Side-chain swaps in an antibody Fv directed at a DUF2218 domain-containing protein

Target sequence: MTTHKTTLRSHADVSTPRGERWRKQLASHLGRRCEVVHDDDTITLLLAGGACAMTYDDTALHLAATGPDEGALSQVRHVIAVHLERFAADEGLHVVWDRA

Starting Fv sequence: VH: DVQLQESGPSLVKPSQTLSLTCSVTGDSVTNSKYSWIRKFPGNRLEYMGYVSRTGKIRYNPSLKSRISITRDTSKNQYYLDLNSVTTEDTATYYCANTYRGYWGQGTLVTVSA VL: DIVLTQSPATLSVTPGNSVSLSCRASQSLDLFLHWYQQKSHESPRLLIKYTSMLNSGIPSRFRGRGRGTRFRLSINSVETEDFGMYFCQQSDDFPYTFGGGTKLEIK

The predicted pose of the binder on its target:
């Protein structure tokens, strides 16, 4: 019973001194619609058919999106970016995703 | 490829329990939210409930305490039990992963004496 | 529960023409509105997710957009395979709900 499971990944490092605030707001707002998993220093949102893991340091919010296919990964990236850019409009944040 | 397949009886008598199984292949039932949805005659769709990735369960309040959704991770299946059925429960029942657009083929369950 | 009202109930169109289907929500859905097509004896087919994202394998003649409580599905240059039922579905607040549907039929 061996299954092949391809996990697609995409990362974004969002420059901000308020990473903790934006992570908390993302988890609070989106947590009405998805499961939120807390594990050590990471909060992971299980949304849109995939997941987004969030960490931060003093200079950035780090986002790690994953999905089982391109469609799910695109959904995760879209939902996260739309909300973060809306919440952080005063800072003018823009989420730029790369491919790992 | 993810595939979902409903199985169970097509005819159930009033007051009995309707029991359906969804068999999932190509994905683990613990990797996503899996749902039960039904379509009544006349094209009305109702979202009945789900089991989440972590095993949390939510039921549509319209079904009150009549509904039970469970899963068996070793068989990669999840289940629907609907108690005390009436003819108004006649519908096509679907198991689905709606986030990813995967639906079973649907099974018509008729409730009649 | 969030009520989704679809209009028109039936829309007759000649292949090659374009149409727009409406879904109105009883409260703001953020971006959590999706569109399905369902043909007779088939399972629902996901067309548009999160208001405007085209699902994989869906032709680009389908387009979704929305504002506030109002959402639309556009089909440019309707093809014969497009006839059938169309449903909107919200995933903003549980229980998730479906609209009553729009039947797209040949004129």
């Amino acid at each position: 019973m061996t299954t092949h499971k391809t996990t697609l990944r995409s990362h974004a490092d969002v420059s901000t001194p308020r990473g903790e605030r934006w992570r908390k707001q993302l988890a609070s707002h989106l947590g009405r619609r998805c499961e939120v998993v807390h594990d050590d220093d990471t909060i992971t949102l299980l949304l849109a058919g995939g997941a987004c893991a969030m960490t931060y340091d003093d200079t950035a919010l780090h986002l790690a999106a994953t999905g089982p296919d391109e469609g799910a990964l695109s959904q995760v990236r879209h939902v996260i970016a739309v909300h973060l850019e809306r919440f952080a409009a005063d800072e003018g944040l823009h989420v730029v995703w790369d491919r790992a | 490829d993810v595939q979902l397949q409903e199985s169970g009886p097509s005819l159930v008598k009033p007051s009995q329990t309707l029991s359906l199984t969804c068999s999932v292949t190509g994905d683990s039932v613990t990797n996503s939210k899996y749902s039960w949805i039904r379509k009544f005659p006349g094209n009305r769709l109702e979202y009945m409930g789900y089991v989440s990735r972590t095993g949390k369960i939510r039921y549509n309040p319209s079904l009150k305490s009549r509904i039970s959704i469970t899963r068996d991770t070793s068989k990669n299946q999840y289940y629907l039990d609907l108690n005390s059925v009436t003819t108004e429960d006649t519908a096509t029942y679907y198991c689905a992963n709606t986030y990813r657009g995967y639906w079973g083929q649907g099974t018509l369950v008729t409730v009649s004496a | 529960d969030i009520v989704l009202t679809q209009s028109p109930a039936t829309l007759s169109v000649t292949p090659g023409n374009s149409v727009s289907l409406s879904c109105r929500a009883s409260q703001s859905l953020d971006l959590f509105l999706h569109w399905y097509q369902q043909k007779s004896h088939e399972s629902p087919r996901l067309l548009i997710k999160y208001t405007s994202m085209l699902n994989s394998g869906i032709p680009s003649r389908f387009r979704g957009r929305g504002r506030g409580t109002r959402f639309r599905l556009s089909i440019n240059s309707v093809e014969t395979e497009d006839f059938g039922m169309y449903f909107c579905q919200q995933s903003d607040d549980f229980p998730y709900t479906f609209g009553g549907g729009t039947k797209l039929e040949i004129k």

The target is a DUF2218 domain-containing protein from Actinomycetes, and the sequence may represent one domain of it. All structures and binding outcomes described here are computed predictions rather than measurements. Residues are numbered sequentially along each chain, not by an antibody scheme, and binder residues are labelled heavy or light.

The site spans helices, strands and loops. The light chain lies mainly against the target's helices, around His29, Arg33 and the stretch from Ser74 to Arg86. The heavy chain meets target Glu35 and Leu46 on the strands, and target Ala48, Gly49, Pro68 and Asp69 in the loops. Each step applies one or more swaps to the best design so far, called the reference.

Step 1 makes the light F32Y variant, in CDR-L1, which is predicted to bind worse and is dropped. Light Phe32 rests against target Arg33 and His83, whereas the tyrosine variant cannot be placed reliably. The added hydroxyl may be hard to accommodate between these helical residues.

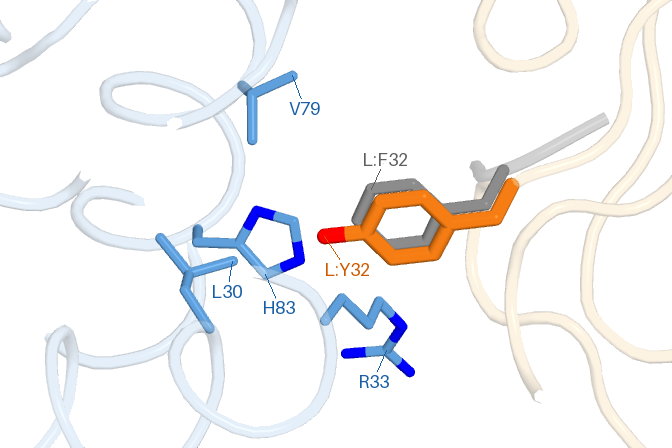
Light F32Y is shown with the old side chain in gray, the new one in orange, and target Leu30, Arg33, Val79 and His83 in blue. In every panel, a dashed line is a polar contact in that particular model; the discussion ignores those that don't recur across predictions.

Step 2 tests light F32V. Judged against the reference, it confers greatly diminished predicted binding and is discarded. The variant's position on the target is uncertain, but a short, branched valine probably cannot cover the surface of target Arg33 and His83 as the flat ring does.

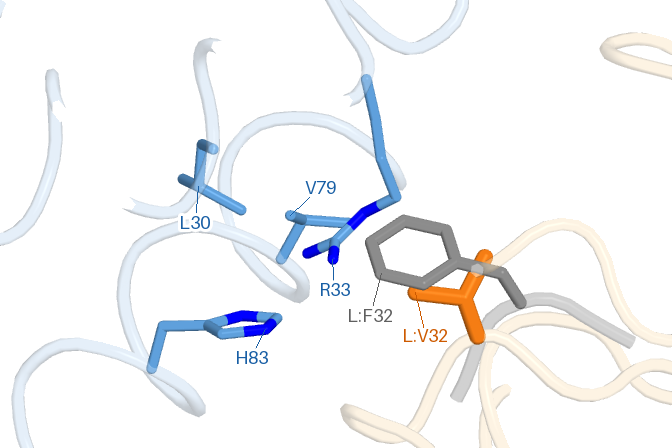
Light F32V is shown with target Leu30, Arg33, Val79 and His83.

If heavy R53P is applied in CDR-H2, as in step 3, binding is expected to go up, and this variant becomes the reference. Heavy Arg53 lies against target Leu46 and hydrogen bonds to the backbone of target Gly50, while the proline only grazes target Glu35. The contacts do not explain the gain. One possibility is that proline, which restricts the backbone, holds the loop in a useful shape.

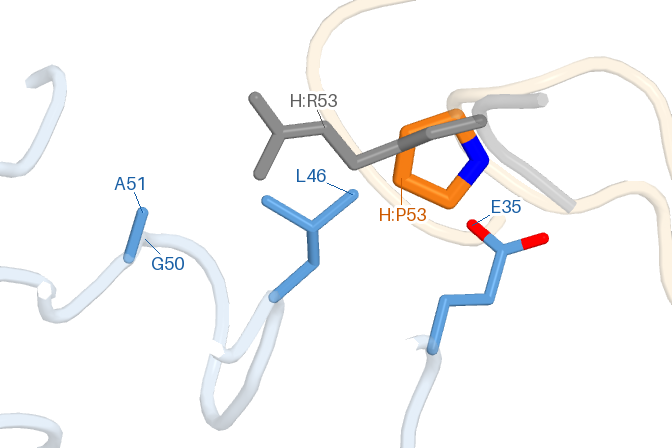
Heavy R53P is shown with target Glu35, Leu46, Gly50 and Ala51.

The heavy R100K variant of step 4, in CDR-H3, is predicted to bind far worse and is dropped. Heavy Arg100 leans on target Pro68 and forms a salt bridge with target Asp69. Lysine keeps the charge, yet the modelled complex becomes unreliable. This suggests that the target loop needs arginine's reach or its flat guanidinium group as well as a positive charge.

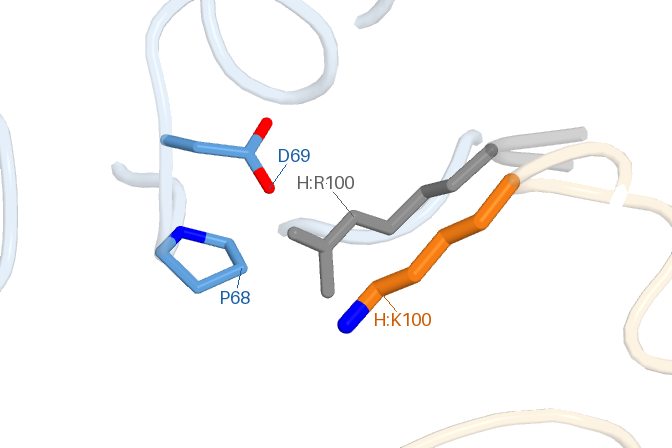
Heavy R100K is shown beside target Pro68 and Asp69.

Step 5 introduces heavy T54S in CDR-H2. Compared with the reference, it sharply weakens predicted binding and is not kept. Heavy Thr54 sits against target Glu35 and hydrogen bonds to it through both backbone and side chain. The serine variant yields no dependable structure. Since serine retains the hydroxyl, the loss may reflect threonine's methyl group, which can supply packing and help orient the hydroxyl.

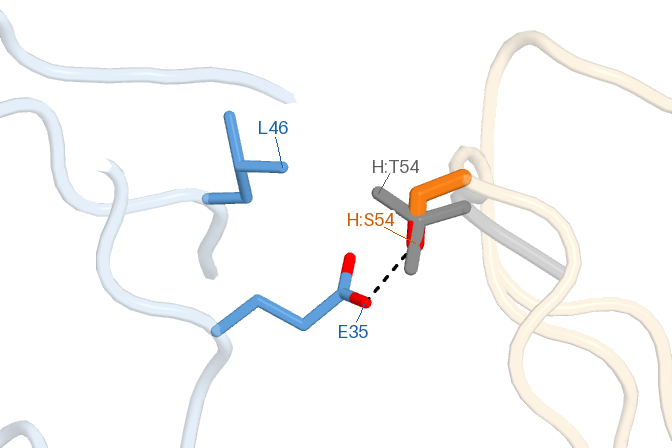
Heavy T54S is shown beside target Glu35 and Leu46.

If light F32W is applied, in step 6, computed binding goes down steeply, so the reference stands. The phenyl ring's contacts with target Arg33 and His83 give way to an uncertain binding arrangement. Aromatic character alone appears insufficient, and the larger indole may not fit.

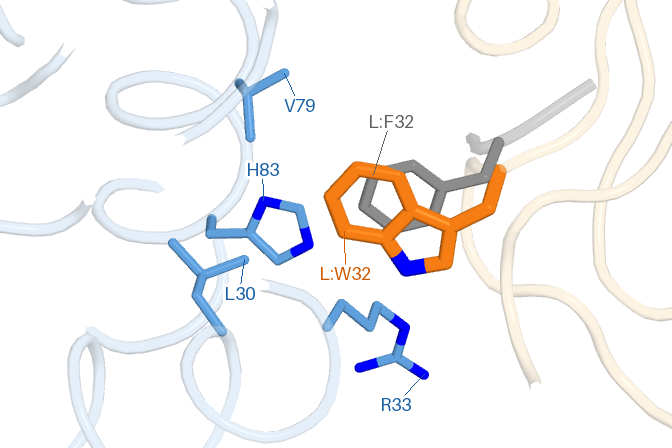
Light F32W is shown among target Leu30, Arg33, Val79 and His83.

The heavy Y99I variant of step 7, in CDR-H3, is predicted to bind better and is kept. In the reference, heavy Tyr99 covers target Ala48 and Gly49, and its backbone hydrogen bonds to target Gln75. Isoleucine retains only the Ala48 contact, but neighbouring heavy Arg100 now settles against target Gly49. A smaller residue at heavy position 99 may let the binder's loop fit the target more closely.

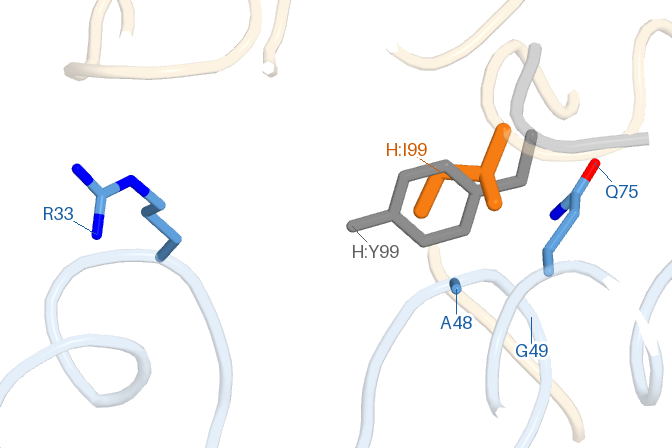
Heavy Y99I is shown with target Arg33, Ala48, Gly49 and Gln75.

Step 8 tests heavy N31S in CDR-H1. Judged against the reference, it confers essentially no change in predicted binding and is not carried forward. Heavy Asn31 brushes target Gly49 and Pro68, and serine brushes only Gly49. Such marginal contacts are consistent with a position that tolerates either small polar residue.

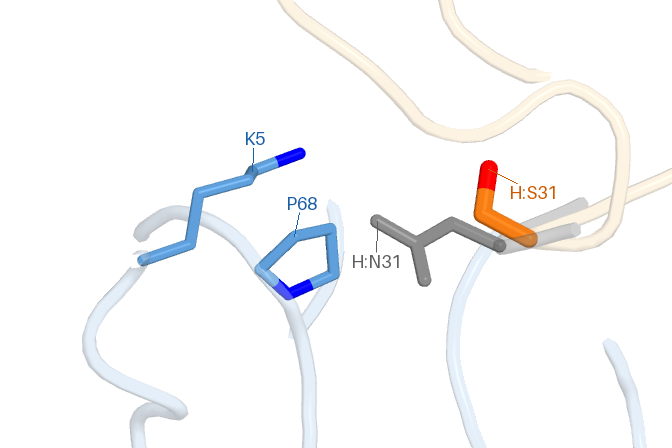
Heavy N31S is shown with target Lys5 and Pro68.

If heavy R100N is applied, in step 9, binding is expected to go down, and the swap is rejected. Asparagine forms a hydrogen bond to target Gln75 but gives up arginine's salt bridge to target Asp69 and its packing against target Gly49 and Pro68. Light Asp30 also stops resting on target His83. The short, neutral amide apparently cannot make up for these losses, which agrees with the preference for arginine suggested by step 4.

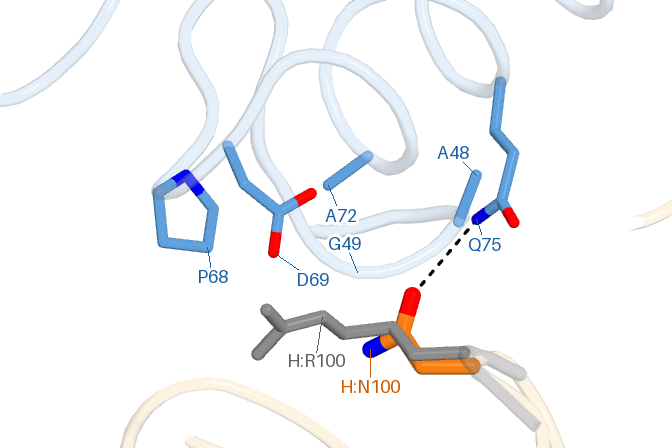
Heavy R100N is shown with target Ala48, Gly49, Pro68, Asp69, Ala72 and Gln75.

The light F32R variant of step 10 is predicted to bind far worse and is dropped. Its contacts cannot be assigned with confidence, but the swap removes the ring lying on target Arg33 and His83 and could bring a positive charge close to that arginine. Together with the tyrosine, valine and tryptophan results, this points to a need for a nonpolar ring of phenylalanine's size.

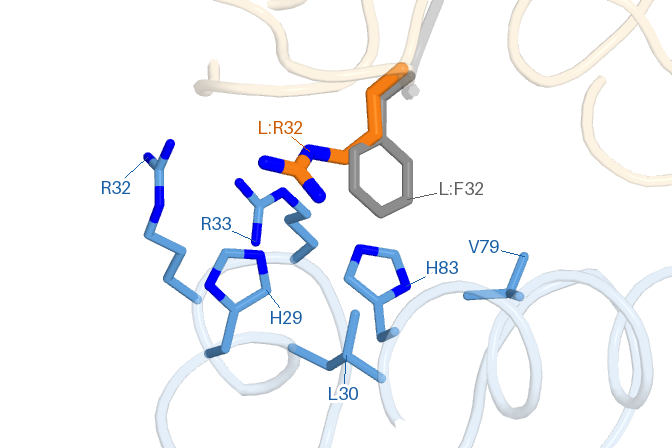
Light F32R, laid onto the earlier design's pose, is shown with target His29, Leu30, Arg32, Arg33, Val79 and His83.

Step 11 combines heavy N31S, heavy I99D and light N55Q. Judged against the reference, the set confers greatly improved predicted binding and is carried forward whole. Where heavy Ile99 meets only target Ala48, aspartate lies against both Ala48 and Gly49. It also hydrogen bonds to the backbone of target Gly49, and its own backbone bonds to target Gln75. A short carboxylate is well suited to accepting a hydrogen bond from an exposed loop backbone.

The accompanying swaps lie at the rim. Heavy Ser31 skims target Lys5 and Gly49, where asparagine skims Gly49 and Pro68. In CDR-L2, light Gln55 just reaches target Gln75, whereas asparagine has no lasting contact. Elsewhere, heavy Pro53 comes to rest on target Leu46, and light Lys49 loses its hydrogen bond to target Gln75. The aspartate shows the clearest change in contacts, but no variant isolates it, so the gain belongs to the combination.

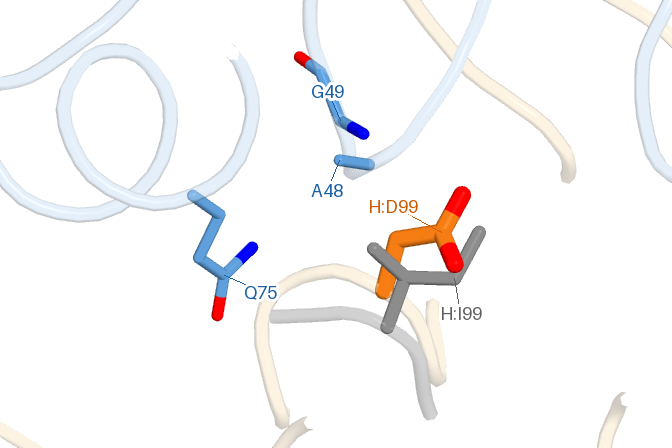
Heavy I99D is shown with target Ala48, Gly49 and Gln75.

If light Y50N is applied in CDR-L2, as in step 12, predicted binding falls sharply, and the reference is retained. Light Tyr50 spans target Ala48 in a loop and target Gln75 and Val79 in a helix. Asparagine offers only a hydrogen bond to Gln75. Heavy Asp99 also loses its packing against target Gly49 and its backbone bond to target Gln75, while light Arg67 approaches the like-charged target Arg86. The broad ring probably helps seat both chains in a way a small amide cannot.

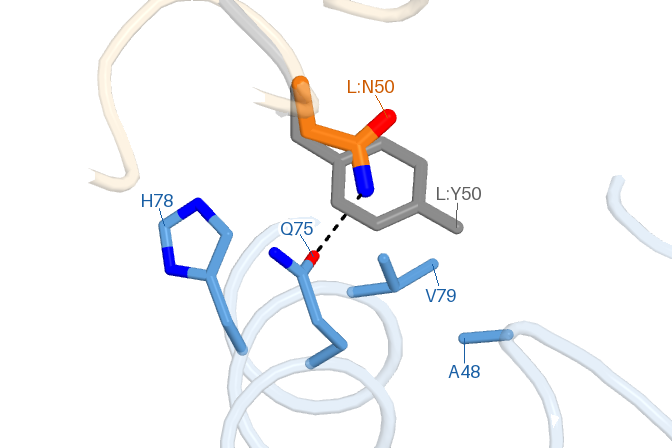
Light Y50N is shown with target Ala48, Gln75, His78 and Val79.

The heavy K56R variant of step 13, in CDR-H2, shows no clear gain or loss in predicted binding and is set aside. Lysine and arginine each make only glancing contact with target Glu35. Neither forms a salt bridge, which may be why exchanging them matters so much less here than at heavy position 100.

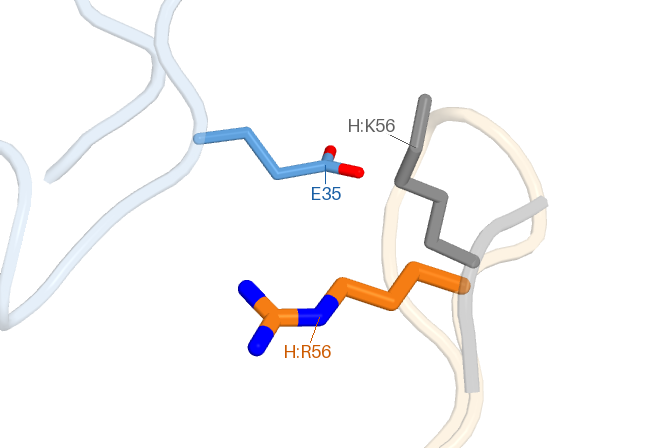
Heavy K56R is shown beside target Glu35.

Step 14 combines heavy S32D and heavy Y34W in CDR-H1 with light T51I in CDR-L2. Relative to the reference, these swaps confer improved predicted binding, and all are kept. Heavy position 32 only grazes target Gly49 as either serine or aspartate, and the other two positions have no consistent target contact before or after. Light Leu31 gains packing against target Val79, while heavy Asp99 loses its packing against target Gly49. These shifts do not clearly explain the improvement. An indirect effect on loop shape is plausible, and no single swap can be credited.

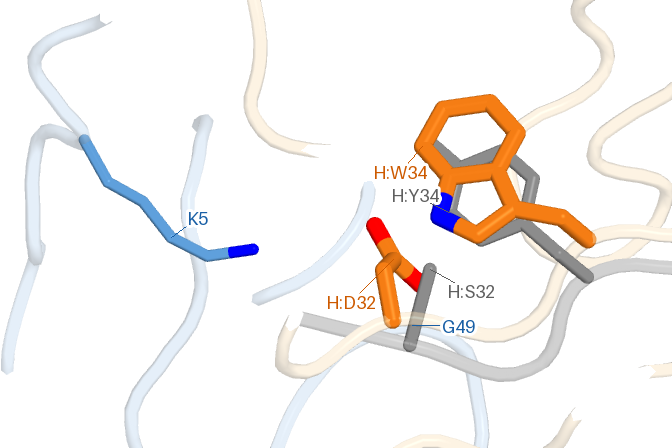
Heavy S32D and heavy Y34W are shown with target Lys5 and Gly49.

If heavy D27E, heavy Y102W and light D92P are applied together, in step 15, binding is expected to go down steeply, and the set is discarded. In CDR-H1, heavy Asp27 lightly touches target Thr3, Lys5 and Pro68, and the longer glutamate forms a salt bridge with Lys5. In CDR-H3, heavy Tyr102 hydrogen bonds to target Asp69, but tryptophan makes no stable contact. In CDR-L3, light Asp92 forms a salt bridge with target Arg33, whereas proline merely rests against it and light Asp93 takes over the pairing.

Heavy Pro53 also loses its packing against target Leu46, and heavy Asp99 loses both its packing against target Ala48 and its backbone bond to target Gln75. The new salt bridges seem unable to offset this wider loosening, although the loss cannot be assigned to any one swap.

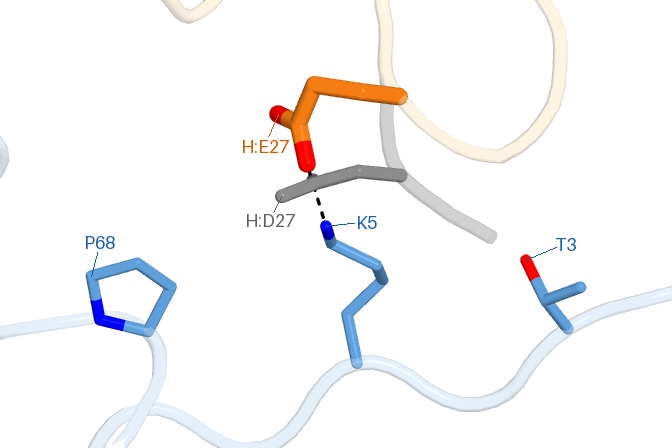
Heavy D27E is shown with target Thr3, Lys5 and Pro68.

The best design overall comes from step 14 and is predicted to bind far better than the starting Fv, with a confidently modelled interface. It carries heavy N31S, S32D, Y34W, R53P and Y99D, together with light T51I and N55Q.

Final Fv sequence: VH: DVQLQESGPSLVKPSQTLSLTCSVTGDSVTSDKWSWIRKFPGNRLEYMGYVSPTGKIRYNPSLKSRISITRDTSKNQYYLDLNSVTTEDTATYYCANTDRGYWGQGTLVTVSA VL: DIVLTQSPATLSVTPGNSVSLSCRASQSLDLFLHWYQQKSHESPRLLIKYISMLQSGIPSRFRGRGRGTRFRLSINSVETEDFGMYFCQQSDDFPYTFGGGTKLEIK

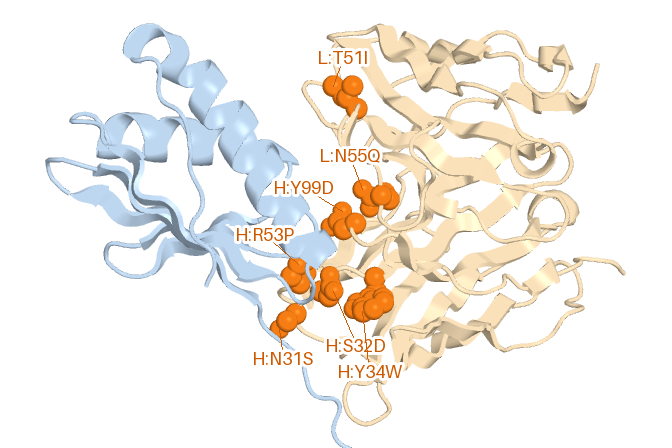
The whole final complex is shown with the target in pale blue, the binder in pale orange, and side chains that differ from the start as orange spheres.

Against the target's helices, the predictions favor well-fitted rings bordered by acidic residues. Light position 32 calls for phenylalanine against target Arg33 and His83, and light position 50 for a broad ring such as tyrosine across target Ala48, Gln75 and Val79. Light Leu31 adds nonpolar contact with target Val79, Val82 and His83, as light Met53 does with target Ser74, Gln75 and His78. Light Asp30 and Asp92 pair with target Arg86 and Arg33, respectively. These supporting roles rest on modelled contacts, since none is tested by a single swap.

Against the strands and loops, the predictions favor heavy Thr54 bonding to target Glu35, alongside heavy Ser52, and proline at heavy position 53 over target Leu46. They favor arginine at heavy position 100 for target Asp69, which also accepts a hydrogen bond from heavy Tyr102. Heavy position 99 appears to suit a residue smaller than tyrosine beside target Ala48, with aspartate present in the best combination.

The predictions argue against shrinking, enlarging or adding polarity to light Phe32, and against trading the contacts of light Tyr50 or heavy Arg100 for an amide hydrogen bond. They also disfavor apparently conservative swaps at closely engaged positions, notably serine for heavy Thr54 and lysine for heavy Arg100, while tolerating similar changes at the rim, at heavy positions 31 and 56.